The starting design was a nanobody modelled against a phage-related protein, with its framework and binding loops lying across a largely hydrophobic patch made mostly of the target's strands.

Target sequence: MNEGESMQVQMPKVTIKSDVAMRTVTTKQGTQMPIYSQRAELESEKMRMEIEVIVDGLQQGYSVGAVKFWDVVSDLVPGRFGIDLSRKKTLVDANVSGSSRSLPSPAPASSSKGS

Starting nanobody sequence: EVQLVESGGGVVQPGGSLRLSCAASGFTFNALLMHWVRQAPGKGPEWVSSIVFVVDLELYADSVKGRFTISRDNSKNTLYLQMNSLRPEDTALYYCARTDENPHSEDTGTNAITYSSQGTLVTVSS

Here is the predicted structure of the unmutated complex.
Amino acid sequence: MNEGESMQVQMPKVTIKSDVAMRTVTTKQGTQMPIYSQRAELESEKMRMEIEVIVDGLQQGYSVGAVKFWDVVSDLVPGRFGIDLSRKKTLVDANVSGSSRSLPSPAPASSSKGS
Amino acid sequence: EVQLVESGGGVVQPGGSLRLSCAASGFTFNALLMHWVRQAPGKGPEWVSSIVFVVDLELYADSVKGRFTISRDNSKNTLYLQMNSLRPEDTALYYCARTDENPHSEDTGTNAITYSSQGTLVTVSS
């Protein structure tokens, strides 16, 4: 039943501002891999800021000027301090209703300070 | 580097209230998440609450929901935890922590964590 009192979360608007750019990073295992991303503007009721949108490749980006919405709730994952956001953003079209589904179970927080 | 300093801990009787503060320096408001975490004596860390800055979403562990309120004051670069109706089981060392968007981390799909604070002690006893 859809009885939860989950707060309906407005999805921030994300407007794509650049073509896909590539950079090379080194993983923890020492392997080099490409990261593909586009600059984008995030806008919500309380903030506007520039973000990066990670995409799968040079041919896998969004058109410049495309308007998407970030399904933030879908990107909440377990993390070191209980809850984190996944690095790749789930961007959807405006006709997807916000989902009021269970949050992932929090992981126990790490006992050490972050590093 | 981010530095986080918390304050506001102390000794309080059951049913009482405290407000914790976590002042941040060395960063702007491009953080994605901030958290309160607690560690009771002899136990591992326990997530208490988070705020997701981009959508103004406040999240709480079931054990504190309805009694604790997370908030922020961007003009003071400060995170708060208002704790009401305190119980002895809330006794713990309380930390704040920050999760930034870090586009350079290739691991797992979680954001990097830069720092947590040293902790402020909250003791709830008769």
């Amino acid at each position: 039943m859809n009885e939860g009192e989950s707060m309906q979360v407005q999805m921030p608007k994300v407007t794509i501002k650049s073509d896909v750019a590539m950079r090379t990073v080194t993983t923890k295992q020492g392997t080099q891999m490409p990261i593909y991303s586009q600059r984008a503007e995030l806008e919500s009721e309380k903030m506007r800021m520039e973000i990066e949108v990670i995409v799968d490749g040079l041919q896998q980006g969004y058109s410049v000027g495309a308007v998407k919405f970030w399904d933030v709730v879908s990107d909440l994952v377990p993390g070191r301090f209980g809850i984190d956001l996944s690095r790749k953003k789930t961007l959807v079209d405006a006709n997807v209703s916000g989902s009021s589904r269970s949050l992932p179970s929090p992981a126990p927080a790490s006992s050490s300070k972050g590093s | 580097e981010v530095q986080l300093v918390e304050s506001g801990g102390g000794v309080v009787q059951p049913g009482g209230s405290l407000r914790l503060s976590c002042a941040a320096s060395g960063f702007t408001f491009n953080a994605l998440l901030m958290h309160w975490v607690r560690q009771a004596p002899g136990k591992g860390p326990e997530w208490v609450s988070s705020i997701v800055f981009v959508v103004d979403l406040e999240l709480y562990a079931d054990s504190v929901k309805g009694r604790f309120t997370i908030s922020r004051d961007n003009s003071k670069n400060t995170l708060y935890l208002q704790m009401n109706s305190l119980r002895p089981e809330d006794t713990a060392l309380y930390y704040c922590a920050r999760t930034d968007e870090n586009p350079h981390s290739e691991d797992t799909g979680t954001n990097a964590i830069t720092y947590s604070s040293q902790g402020t002690l909250v003791t709830v006893s008769s």

Residues are numbered sequentially along each chain, not by an antibody scheme. All structures and binding effects described here were predicted by computation, and none was measured.

The binder's framework residues H35, V37, W47 and A97, together with I113, gathered around target F81, while binder L32 and L33 rested on target L85. From the second loop, CDR2, binder V54 reached into a hydrophobic pocket of target L42, M47, W70 and V72. Salt bridges joined binder D56 to target K46 and binder E101, in the long third loop, CDR3, to target K89. This design was the first template, meaning the best design so far, on which each mutant was built and against which it was judged.

The first mutant, S50F+V54L+V55I+L57F, had much lower predicted affinity. Binder F50 leaned on target I83, and F57 spread over target M7, V9, V73, L76 and L103, where leucine had met only V9. In the pocket, binder L54 exchanged target V72 for M49, while I55 lost target V9 and binder W47 lost target G82. The bulkier side chains may have disturbed one another's fit, so that covering more hydrophobic surface brought no benefit.

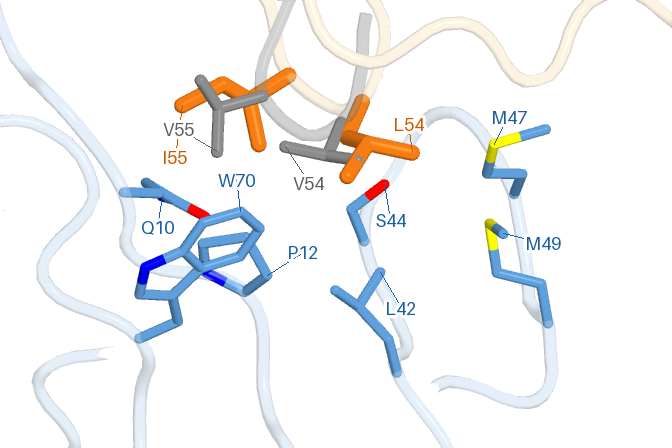
V54L and V55I are shown with target P12, L42, M47, M49 and W70, with old side chains gray, new ones orange and target residues blue. Only one of the repeated predictions is pictured each time, with dashes for its possible hydrogen bonds; some don't hold up in repeat predictions, and the text doesn't count them.

S105W+I113W left predicted affinity about where it was. Binder S105 had grazed target R87, and the tryptophan there found no lasting partner. W113 lay against target F81 just as isoleucine had, so neither large ring recruited a new part of the target.

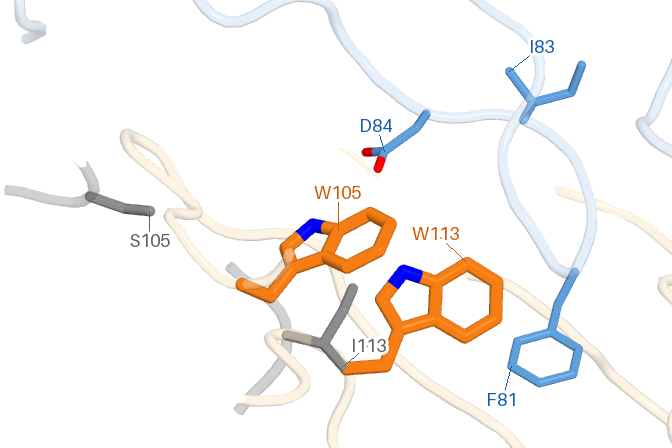
S105W and I113W are shown with target F81, I83 and D84, the old binder overlaid on the new pose.

V54I+G109D performed on a par with the template in silico. The binder settled differently, and D109 formed a salt bridge with target K28. Binder I54 kept target L42 and W70 but gave up M47, V72 and the backbone hydrogen bond to S44. The gain and the losses may have cancelled.

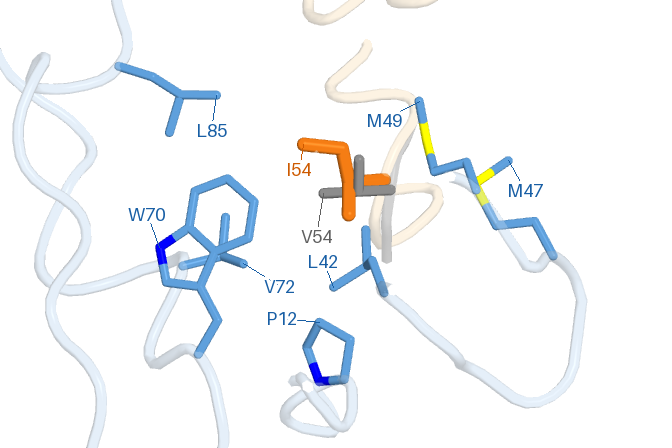
V54I is shown among target L42, M47, W70 and V72.

With L32I+H104F, predicted binding was essentially unchanged. Binder residue 32 moved from target L85 to M49 and W70, and F104 lay against target R23, which histidine had only brushed. Binder F53 picked up target M47 while V54 lost target W70, suggesting that hydrophobic contact had mostly been redistributed.

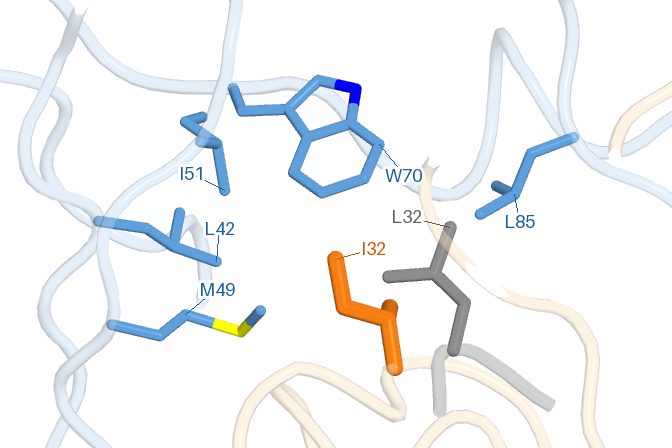
L32I is shown with target M49, W70 and L85.

V54I+H104D made no appreciable difference to predicted affinity. This time binder I54 reproduced all of valine's pocket contacts, including the backbone hydrogen bond to target S44, so there seemed to be room for the extra carbon. Binder D104 only skimmed target V25 and found no partner for its charge.

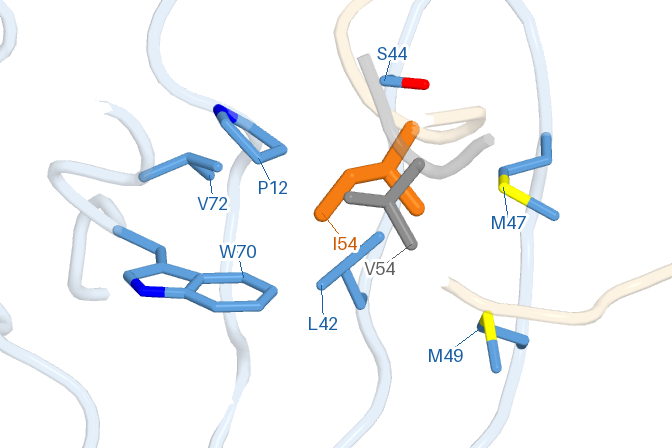
V54I is shown with target L42, S44, M47, W70 and V72.

E106P+A112G was predicted neither to strengthen nor to weaken binding. Binder residue 106 traded a faint contact with target V25 and T26 for an equally faint one with I35, and residue 112 stayed out of the interface. Elsewhere, binder N111 met target R87 and binder T114 met target F81, without evident benefit. The starting design remained the template.

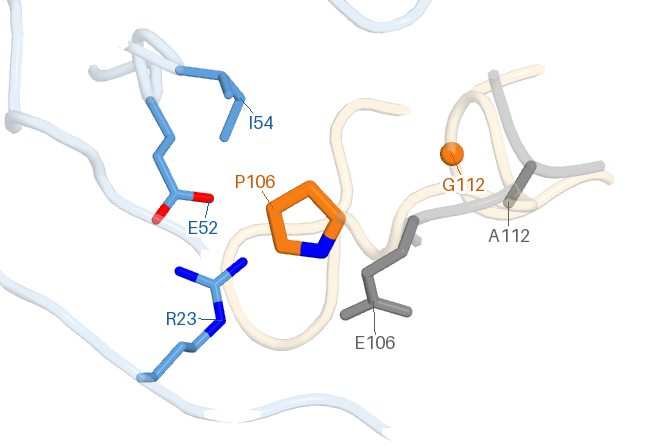
E106P and A112G are shown with target R23, E52 and I54, the old binder overlaid on the new pose.

N30R+V54I+T108P+G109D outperformed the template in silico. The binder repositioned, and two previously idle positions joined the interface. R30 hydrogen-bonded to the backbone of target E50, and P108 sat against target T27 and M33 while its backbone bonded to target R87. Binder I54 held target M47, W70 and V72, and D109 made little contact. Binder L32 gained target M49, and binder Y95 and T114 reached target F81, although N111 lost its bond to the backbone of target L85. Proline restricts the backbone and may have steadied CDR3. Since V54I+G109D alone had been neutral, R30 or P108 probably mattered, but their effects were not separated. All four replacements were carried forward as the new template.

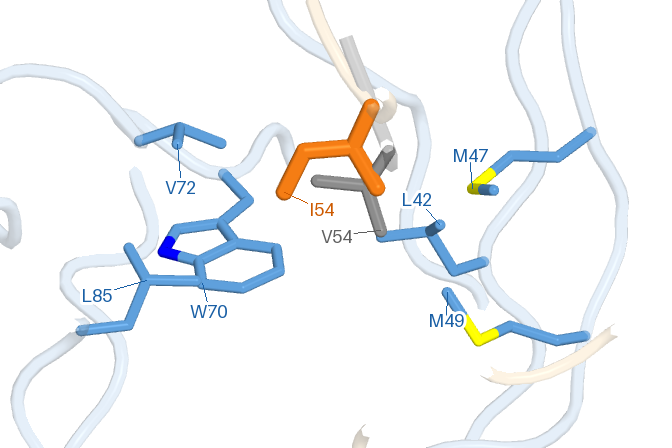
V54I is shown with target M47, M49, W70 and V72.

Predicted affinity fell sharply with L57W+H104D+D109Y+T114M. Binder W57 engaged target V9, V73 and L103, and in the altered pose binder N111 bonded to target D84 and L85. However, residue 104 lost its backbone hydrogen bond to target E52, Y109 stayed peripheral, and binder I54 lost target V72. Binder positions 35, 95 and 114 all came away from target F81, and this loosening around the ring was a plausible part of the cost.

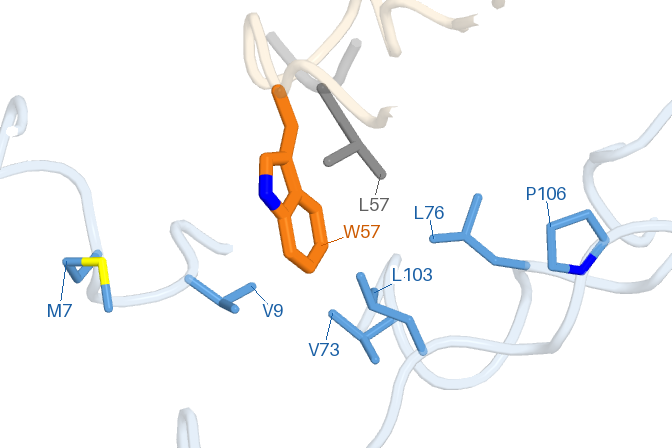
L57W is shown with target M7, V9, V73, L76 and L103.

F29S+I54V roughly matched the template in predicted affinity. Binder F29 had hardly reached target M49, so serine sacrificed little at the interface. Binder V54 kept target M47 and V72 and lost W70, which binder L32 then contacted. The pocket again appeared to accept either beta-branched residue, and the template kept its isoleucine.

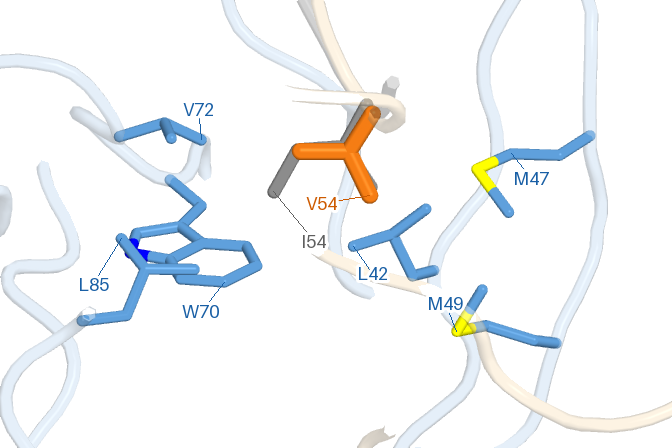
I54V is shown among target L42, M47, W70 and V72.

A31F+D56Q+T99H+H104N underperformed in silico. Binder F31 only brushed target M47, Q56 stayed against target K46 without a complementary charge, and H99 gained target L85. As the binder moved, three hydrogen bonds involving backbone atoms disappeared: those from binder positions 101 and 104 to target E52, and that from binder S105 to target R23. Binder P108 also left target T27. A loosened CDR3 probably outweighed the added packing.

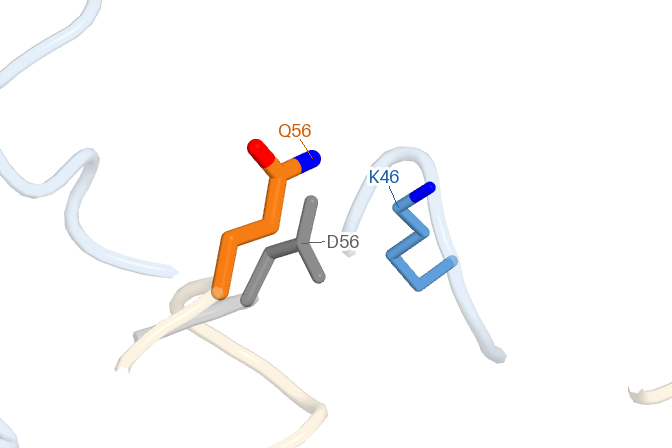
D56Q is shown beside target K46.

For L32I+N111F, predicted binding was weaker. Binder F111 lay along target L85, S86 and R87 and made a main-chain hydrogen bond with L85, while I32 exchanged target M49 for W70. The binder shifted, gaining a salt bridge from E106 to target K28 but losing the one from E101 to target K89. The contacts of binder S105 with target R23 and binder Y95 with target F81 also went. A good local fit seemed to have been paid for elsewhere.

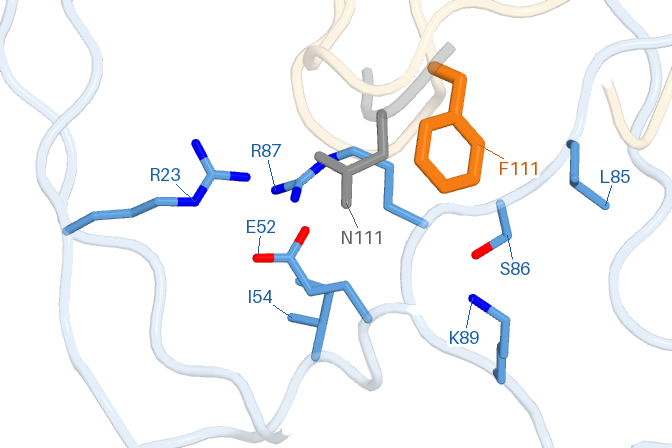
N111F is shown with target E52, L85, S86 and R87.

N111F+T114D also lowered predicted affinity. Binder D114 stayed on target F81 and added a salt bridge to R80, and F111 rested on target R87. In the changed pose, binder E101 lost both target I51 and the backbone of target E52, and binder Y95 left target F81. Both mutants carrying F111 had disturbed E101, hinting that a ring here displaced the loop, though the replacement was never tried alone.

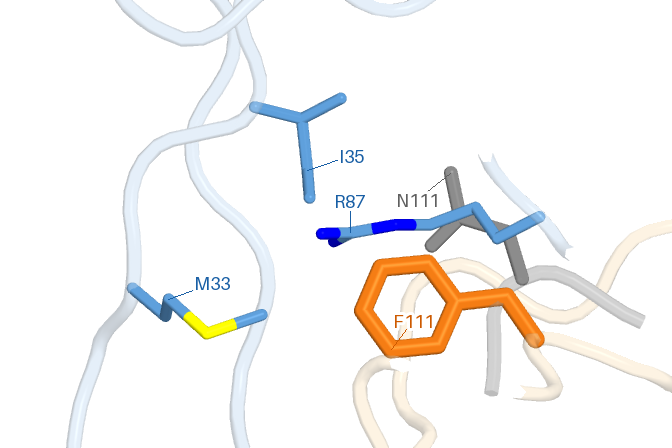
N111F is shown with target M33, I35 and R87, the old binder overlaid on the new pose.

A31M+H35D+F53W+L59P was predicted to weaken binding greatly. Binder H35 had lain against target F81, whereas aspartate lost that contact and put a negative charge near target D84, a likely source of repulsion. Binder P59 met target I83 instead of target P108, and proline, lacking a backbone NH, may have strained its own strand. W53 gained target K46 and M47, and M31 found no partner. With the binder displaced, its I54 lost target W70 and its E101 lost target I51 and E52.

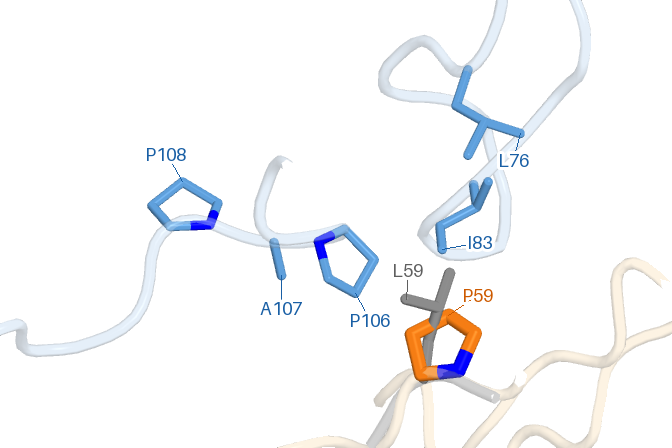
L59P is shown with target L76, I83, P106 and P108.

Predicted affinity rose with H104D+A112S. Binder D104 kept the backbone hydrogen bond to target E52 and added salt bridges to target R23 and R39, which presumably offset the nearby negative charge of E52. The hydroxyl of binder S112 offered what alanine's methyl could not, and the residue hydrogen-bonded to target D84. Binder N111 gained target I54, while binder P108 lost target M33. H104D had formed no such bridges in two earlier mutants, so any benefit from it seemed to depend on how the surrounding loop was placed. Both replacements entered the template.

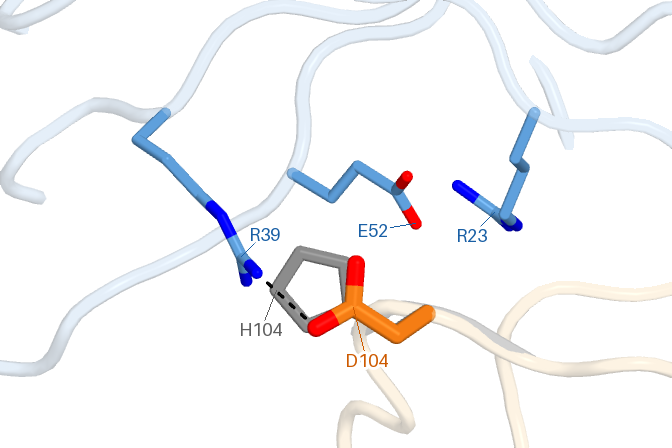
H104D is shown with target R23, R39 and E52.

D104E+D109R gave weaker predicted binding than this new template. Glutamate preserved the charge and added only one methylene, yet binder residue 104 lost its links to target R23, R39 and E52. R109 merely grazed target T27 and R87. The binder also moved, its L32 leaving target M49 and its E101 leaving target I51. Either the longer acid or a positive charge brought near target R87 could have been responsible.

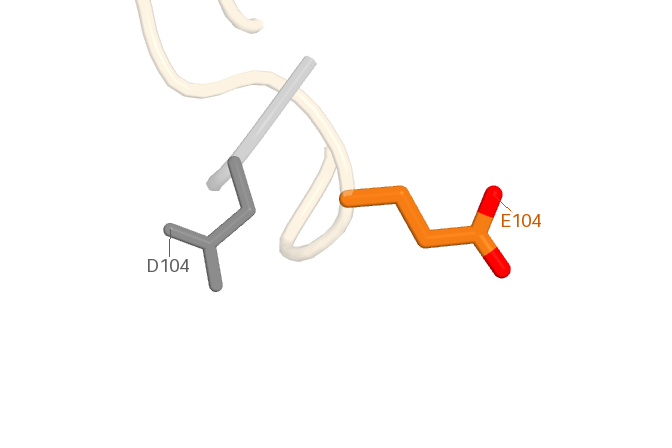
D104E is shown with the old binder overlaid on the new pose and no target residue near enough to draw.

I113T+T114Y was predicted to strengthen binding. Binder T114 had touched only target F81, whereas tyrosine extended across target R80, F81 and D84 and hydrogen-bonded to D84. An aromatic ring tipped with a hydroxyl suited a site where a phenylalanine lay beside charged groups. Residue 113 had no lasting contact before or after, so Y114 was the likelier contributor, although it was not tested alone. Binder P108 gained target T26, and binder N111 lost target I54. This mutant became the template.

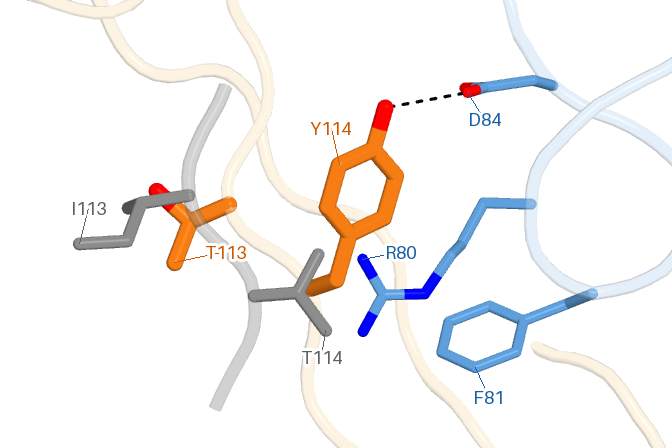
T114Y and I113T are shown with target R80, F81 and D84.

L33F+E101D underperformed by a wide margin in silico. Binder F33 kept target D84 and L85 and added L76 and I83, but binder V52 and W47 lost those same two residues, as though the ring had simply displaced its neighbors. The shorter D101 gave up glutamate's packing on target I51, its hydrogen bond to the backbone of target E52 and its salt bridge with target K89. Reach apparently mattered here as well as charge.

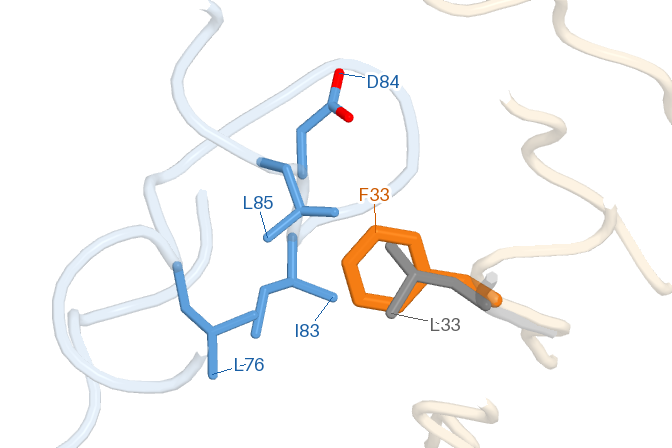
L33F is shown with target L76, I83, D84 and L85.

With S105E+N111W, predicted affinity was far lower. In the template, binder N111 had come to hydrogen-bond with target E52 and R87, and the backbone of S105 bonded to target R23. The replacements lost all of these bonds, leaving W111 in glancing contact with target L85 and S86, and E105 with target V25. The binder shifted, and its L32, V52 and I54 each lost a hydrophobic partner. As with phenylalanine, a large ring at position 111 seemed hard to accommodate.

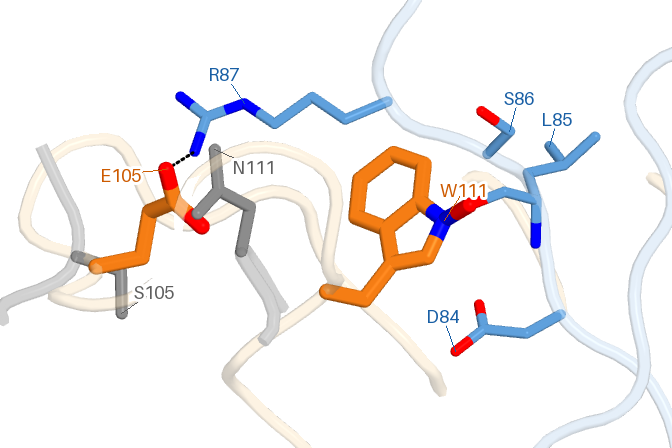
N111W and S105E are shown with target D84, L85, S86 and R87, the old binder overlaid on the new pose.

The best design overall was therefore the template carrying N30R+V54I+H104D+T108P+G109D+A112S+I113T+T114Y. It far outperformed the starting design in silico, and its interface was predicted with confidence.

Final nanobody sequence: EVQLVESGGGVVQPGGSLRLSCAASGFTFRALLMHWVRQAPGKGPEWVSSIVFIVDLELYADSVKGRFTISRDNSKNTLYLQMNSLRPEDTALYYCARTDENPDSEDPDTNSTYYSSQGTLVTVSS

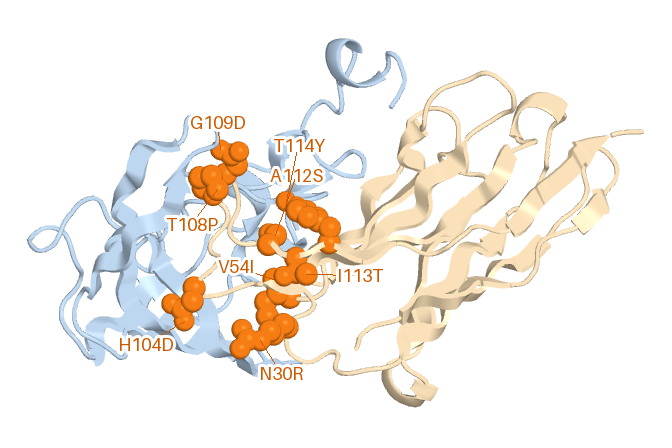
The whole final complex is shown with the target pale blue, the binder pale orange and the side chains that differ from the start as orange spheres.

Against this target, the predictions favored two hydrophobic anchors. At one, binder H35, V37, W47 and A97 surrounded target F81, joined by a tyrosine at 114 that also bonded to target D84. At the other, valine or isoleucine at binder position 54 sat by target L42, M47 and V72, with leucines at 32 and 33 covering target L85 and its surroundings, and binder D56 pairing with target K46.

They also favored a precisely placed, mostly polar CDR3. This meant glutamate at 101 to reach target K89 and the E52 backbone, aspartate at 104 near target R39, proline at 108 against target T26 and T27, and asparagine at 111 between target E52 and R87. Binder S105 and D109 added links to target R23 and K28, respectively.

The changes to avoid, each seen only in combination, were aromatic rings at binder positions 33, 57 and 111, an acid at 35 near target D84, and altered side-chain length in the acids at 101 and 104. Larger side chains often found new contacts, but the predictions favored mutants that added interactions while keeping target F81 enclosed and CDR3 attached along the target's E52 strand.